Client: How does a minibinder grip a surface where greasy leucines lie among acidic side chains that prefer water? My target is thioredoxin from Methanomicrobiales.

Target sequence: MAVKVLSFYQDGCMGCLEQESINKEIEADLEIEIEAIDAKEHQEYISRYGLKVTPTTIILCDDQVVEKVEGILLQEEFLELLTKYL

Starting binder: NKEEEERIRLIAFIVLRMLRKEGKKVEGPKSFLAWLKRAAKTSKIAKNILKHVEKMSRSTFEALVALIIANQ

Here is the predicted structure of the unmutated complex.
Amino acid sequence: MAVKVLSFYQDGCMGCLEQESINKEIEADLEIEIEAIDAKEHQEYISRYGLKVTPTTIILCDDQVVEKVEGILLQEEFLELLTKYL
Amino acid sequence: NKEEEERIRLIAFIVLRMLRKEGKKVEGPKSFLAWLKRAAKTSKIAKNILKHVEKMSRSTFEALVALIIANQ
């Protein structure tokens, strides 16, 4: 099953800095790519995913949204969600 | 198929992260299953992985174990 992760951020978002650090550790540990997307530069995604706050993490499975997590997603919950949709 | 290979790789790297945090290594299929079943008692991550492992074909399971061992 193809799992893809989108991480939405914006400038001036303090929680986004923490999420970036978490994301980089996961990318290194799992050798996956988490797509970091500036919500202000991609208005099409705001409508598509109903984005209201940053950080927001979207997990896709076979191009379908299976998780939308508003706010900081800590590493252990992140891994739990990834293993749920394998 | 490519999707299954991606799933196996993701499982392997999550397992490797868990083993490294515990300071443990697996020696083969039996030791891996023993570790995984024990971990699943207290970890939702391991419990989810065990569910996937239980559904694997023998060849897929052997590929997973080989990938874990090769990357320890």

Consultant: It has to balance burying nonpolar surface against stripping water from polar groups. All structures and outcomes here are computed, not measured, and reflect how a structure predictor rates each variant's interface.

Client: The first round makes two replacements in binder helix 3, K44→R and I49→L. K44 forms a salt bridge with target E80, and I49 rests against target T83. What happens?

Consultant: The pair ranks better and becomes the incumbent, the design that further edits build on and are compared with. R44 keeps the salt bridge and L49 still meets target T83, so the contacts don't explain the gain, and neither replacement can take sole credit.

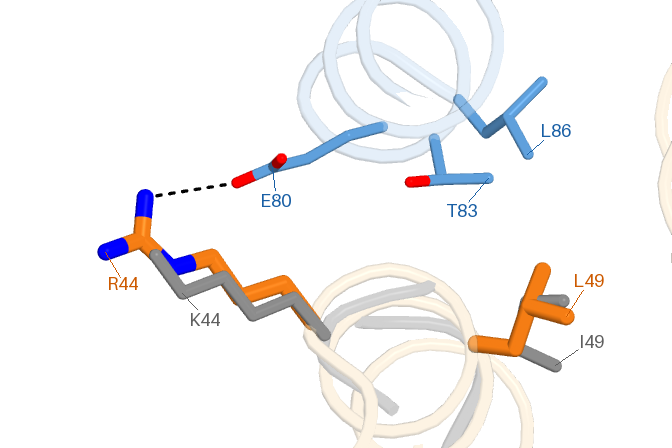
K44→R and I49→L, with old side chains gray, new ones orange, and target E80, T83 and L86 blue. Here and below, any dashes link polar atoms that lie close in one sampled model; the discussion ignores those that don't recur across predictions.

Client: What about L49→Q, at that same contact with target T83?

Consultant: It ranks far worse, and the binder is no longer placed with confidence. Glutamine's amide probably pays a price for leaving water that leucine and isoleucine avoid.

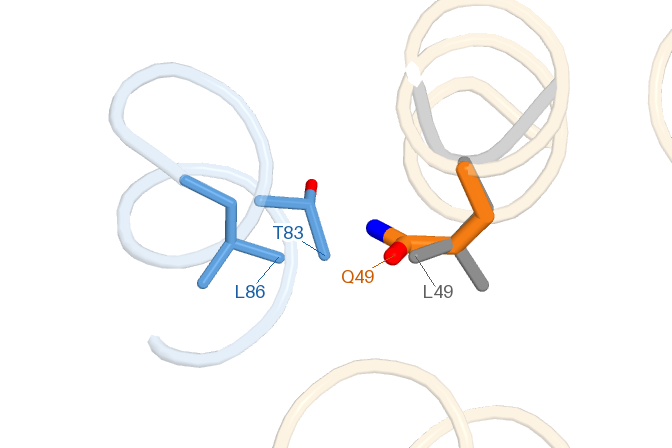
L49→Q overlaid on the earlier pose, beside target T83 and L86.

Client: In binder helix 1, E3 hydrogen-bonds to the backbone of target M1 and A2, but lies near the similarly charged target D62. How does E3→K fare?

Consultant: It ranks about level, so E3 stays. Lysine touches target A2, and any relief from repulsion may be offset by the lost hydrogen bonds.

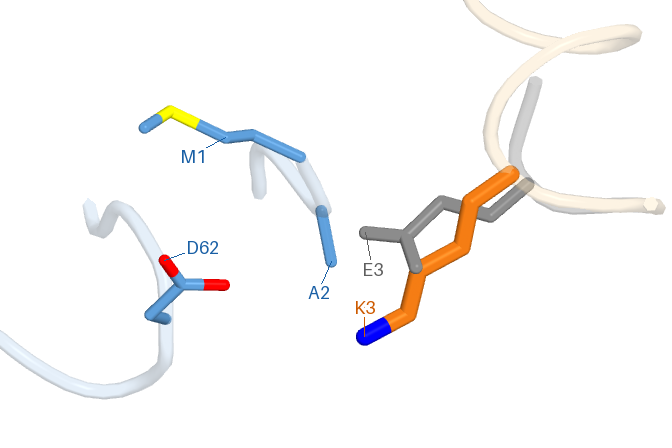
E3→K near target M1, A2 and D62.

Client: K55→E reverses a charge in helix 3, where the lysine has no steady target contact.

Consultant: The calculation favors it, and E55 joins the incumbent. It makes no steady contact either, so the interface offers no direct explanation.

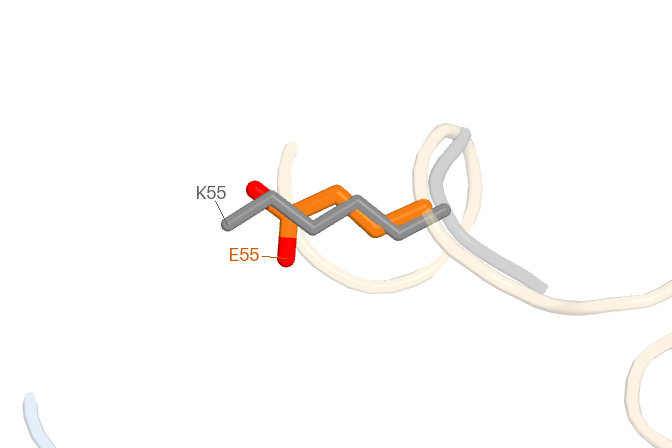
K55→E, with no target residue close enough to draw.

Client: Next come R7→D and F13→R in helix 1. R7 leans on target L86, and F13 covers target L30 and E31.

Consultant: Together they underperform badly in silico. R13 keeps those neighbors and forms a salt bridge with target E31, but D7 only grazes the target, and binder R9 and R17 lose hydrogen bonds. The new charge pair apparently cannot repay those losses.

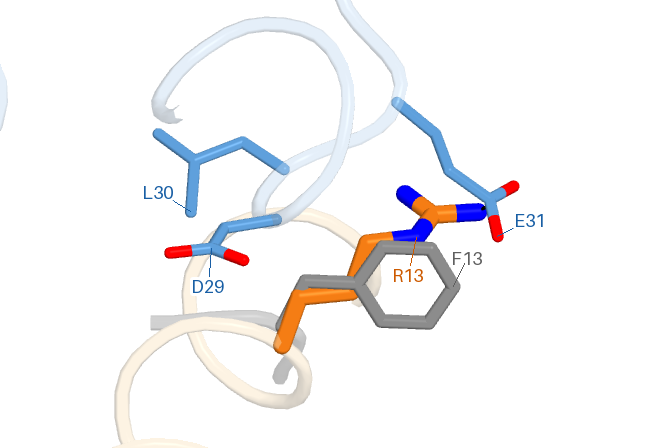
F13→R beside target D29, L30 and E31.

Client: And E6→A with F13→G? Binder E6 just brushes target I32, while the ring sits on target L30 and E31.

Consultant: That ranks far worse too. A6 has no steady contact, G13 scarcely reaches the target, and binder R9 loses its hydrogen bonds, although binder K21 gains a salt bridge to target E76. Glycine may cost both packing and helix stability, but its effect isn't isolated.

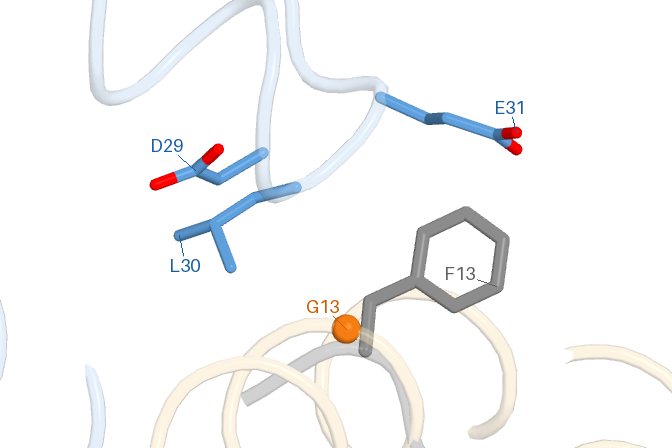
F13→G beside target D29, L30 and E31.

Client: Suppose R7→F accompanies N48→Q. R7 contacts target L86, and N48, in helix 3, hydrogen-bonds to target T83 and the backbone of target E80.

Consultant: The pair is strongly disfavored by the calculation, with no reliable binding arrangement. The longer amide might miss asparagine's partners, or the new ring might fit poorly.

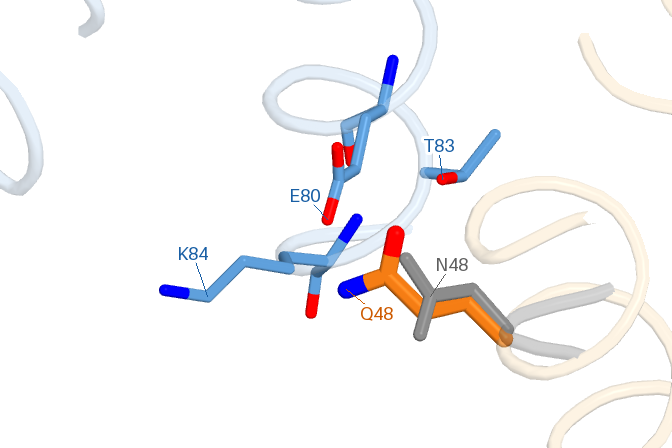
N48→Q overlaid on the earlier pose, near target E80, T83 and K84.

Client: I11, in helix 1, also presses against target L86. What does I11→E do?

Consultant: It ranks far worse, and the binder's position becomes uncertain. The likely cause is a water-seeking carboxylate replacing a hydrophobic partner for that leucine.

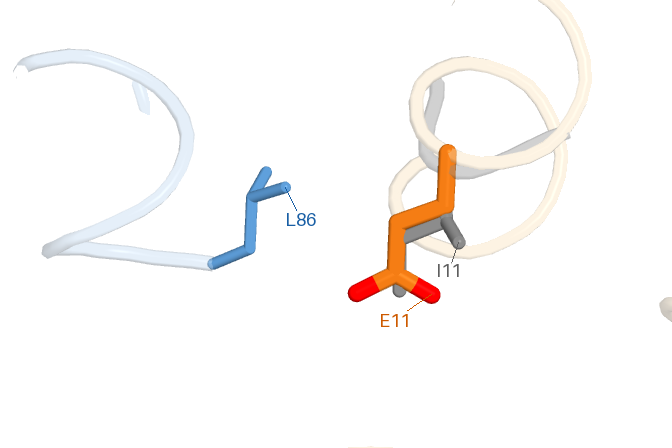
I11→E overlaid on the earlier pose, beside target L86.

Client: L10→Y and I45→A involve helices 1 and 3. L10 touches target L30 and L86, while I45 touches target E76, L79 and E80.

Consultant: This variant falls far behind in silico. Y10 meets target I32 and L86 and hydrogen-bonds to the backbone of target L82, but leaves target L30. A45 retains only target L79, and binder R9 trades its backbone hydrogen bonds for a salt bridge. Lost packing at either replaced position could be responsible.

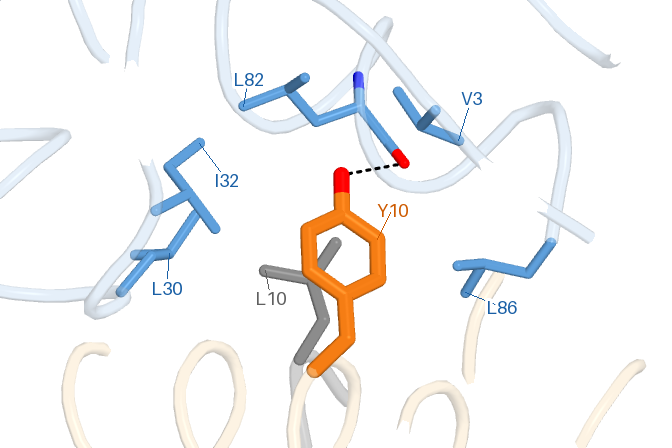
L10→Y among target L30, I32, L82 and L86.

Client: What of N48→Q with L49→R? Both old residues rest on target T83, which N48 also hydrogen-bonds.

Consultant: They rank far worse, yielding no trustworthy complex. A charge at position 49 plausibly disrupts nonpolar packing, though Q48 may contribute.

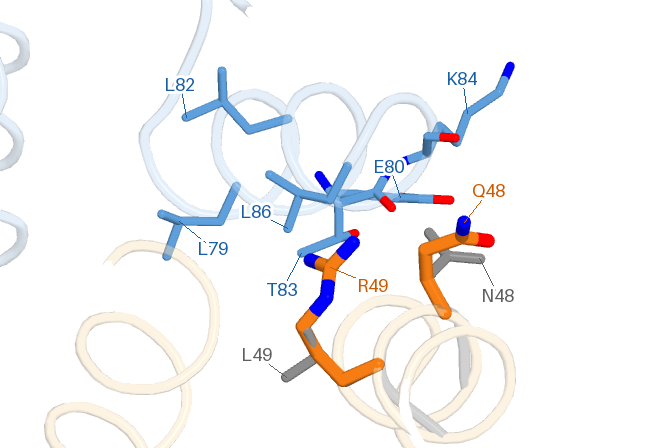
N48→Q and L49→R overlaid on the earlier pose, near target E80, T83 and L86.

Client: Now R9→K and R17→V, in helix 1. R9 hydrogen-bonds to the backbone of target L30 and E31. R17 forms salt bridges with target D29 and E76, hydrogen-bonds to target Q75 and touches target L79.

Consultant: The calculation strongly disfavors them and cannot settle on a placement. Removing both arginines may dismantle too much of that polar network at once.

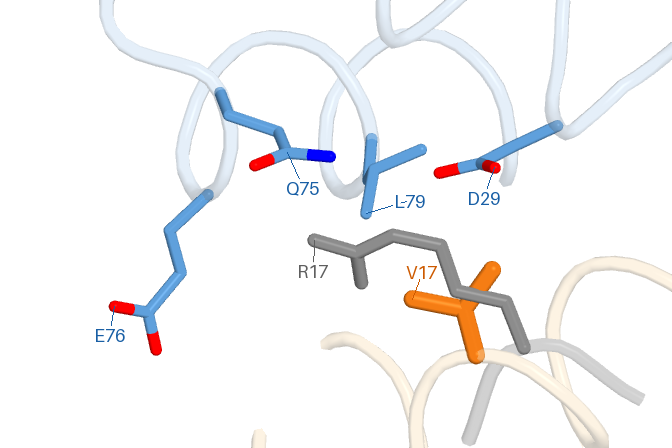
R17→V near target D29, Q75, E76 and L79.

Client: And F13→N with R17→V, replacing the ring on target L30 and E31 along with that same salt-bridging arginine?

Consultant: This pair outperforms the incumbent in silico, and both replacements carry forward. N13 touches target L30 and hydrogen-bonds to its backbone, while V17 rests on target D29. The arginine's salt bridges disappear, as do the bonds from binder R9 and N48 to the target backbone. A short amide reaching the backbone may allow a fit that compensates.

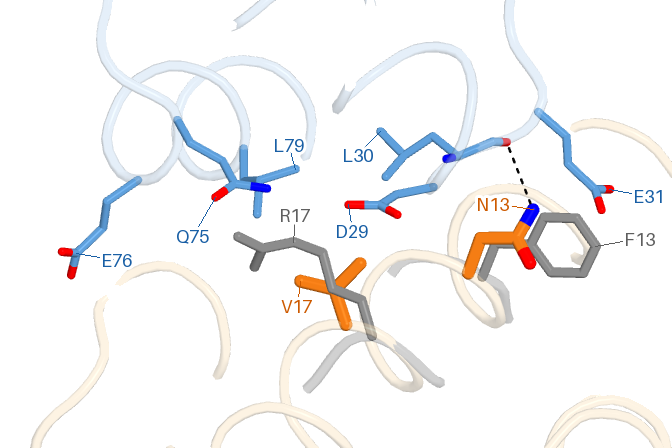
F13→N and R17→V with target D29, L30, E31 and E76.

Client: What if N13→H replaces the amide bonded to target L30?

Consultant: It ranks worse. Histidine contacts target L30 and E31 but lacks the backbone hydrogen bond, which suggests that bond matters.

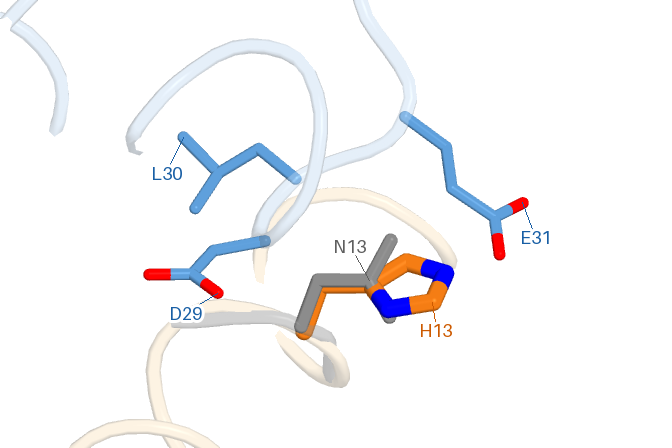
N13→H beside target D29, L30 and E31.

Client: N13→F exchanges the same amide for the original ring. How does that compare?

Consultant: It underperforms by a wide margin in silico. Phenylalanine again covers target L30 and E31, without the hydrogen bond. This isolates asparagine's predicted advantage alongside V17, though it doesn't show that valine itself helps.

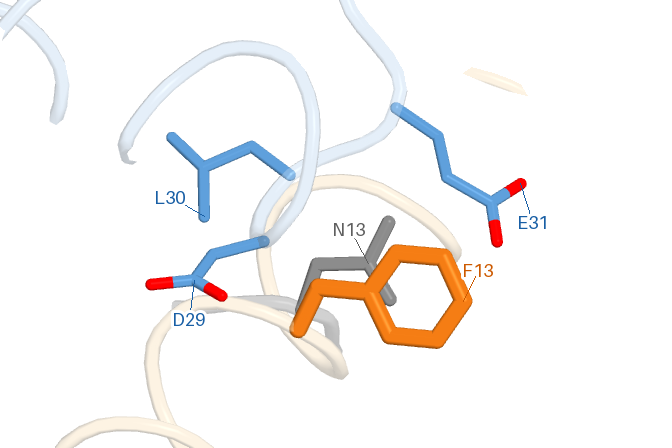
N13→F beside target D29, L30 and E31.

Client: Take R7→W with N13→H, altering the contact with target L86 and the bond to target L30.

Consultant: The combination ranks far worse. W7 still meets target L86, H13 bonds to the backbone of target D29, and binder R9 and N48 regain their bonds to the target backbone. These contacts don't explain the drop; extra hydrogen bonds need not raise predicted affinity.

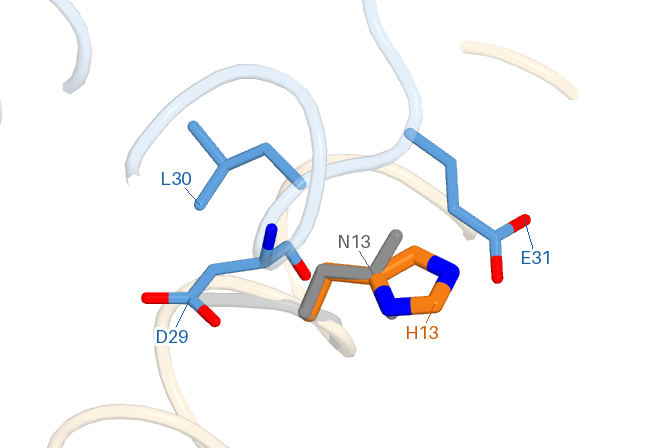
N13→H in the double replacement, with target D29, L30 and E31.

Client: How about V17→H and L49→Q, where valine touches target D29 and leucine touches target T83?

Consultant: They are heavily disfavored by the calculation. H17 shifts to target L79, Q49 stays on target T83, and binder I45 loses target E76. Glutamine is the likelier culprit, given its earlier result alone, but histidine isn't cleared.

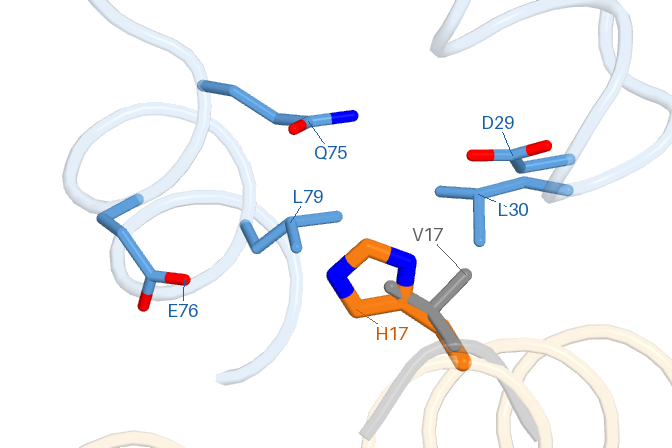
V17→H near target D29, E76 and L79.

Client: In the incumbent, R44 lies against target E80 without its earlier salt bridge. What does R44→Y give?

Consultant: The ranking hardly moves, so R44 stays. Tyrosine also lies against target E80, and binder E6 picks up a hydrogen bond to the backbone of target M1. Positive charge at position 44 seems dispensable here.

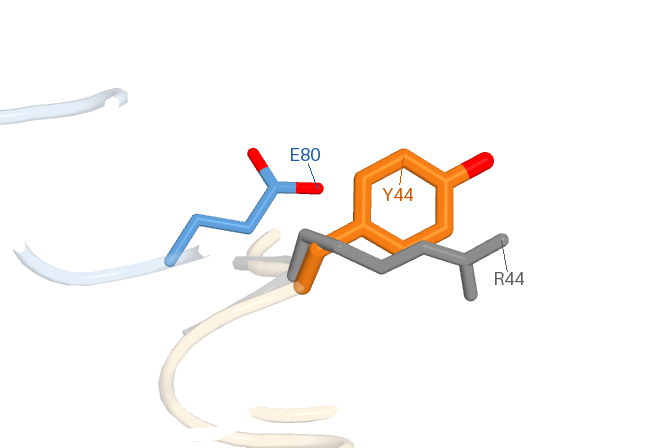
R44→Y beside target E80.

Client: Which design comes out on top?

Consultant: The one carrying F13→N, R17→V, K44→R, I49→L and K55→E. It ranks far better than the start, with a confidently predicted interface.

Its sequence: NKEEEERIRLIANIVLVMLRKEGKKVEGPKSFLAWLKRAAKTSRIAKNLLKHVEEMSRSTFEALVALIIANQ

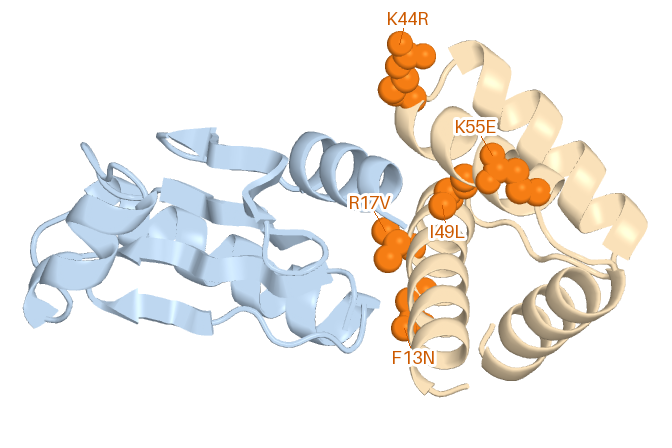
The final complex, with the target pale blue, the binder pale orange and the replaced side chains as orange spheres.

Client: So what does this target want from a binder?

Consultant: The predictions favor a nonpolar center supplied by two helices. Binder L10, I11 and I14 together cover target L30, T83 and L86, while binder I45 and L49 cover target E76, L79, E80 and T83. Binder R7 and H52 also flank target L86.

Around that center, they favor well-placed hydrogen bonds. The clearest is from binder N13 to the backbone of target L30, with V17 alongside. Binder N48 and H52 bond to target T83, though neither is tested alone. Position 44 accepts arginine or tyrosine, and glutamate is preferred to lysine at 55 for reasons the contacts don't reveal.

The calculation argues against glutamate at 11, glutamine at 49, and histidine or phenylalanine at 13 beside V17. Enlarging 10, shrinking 45, lengthening 48 or replacing 7 also looks risky, but that evidence comes only from paired replacements.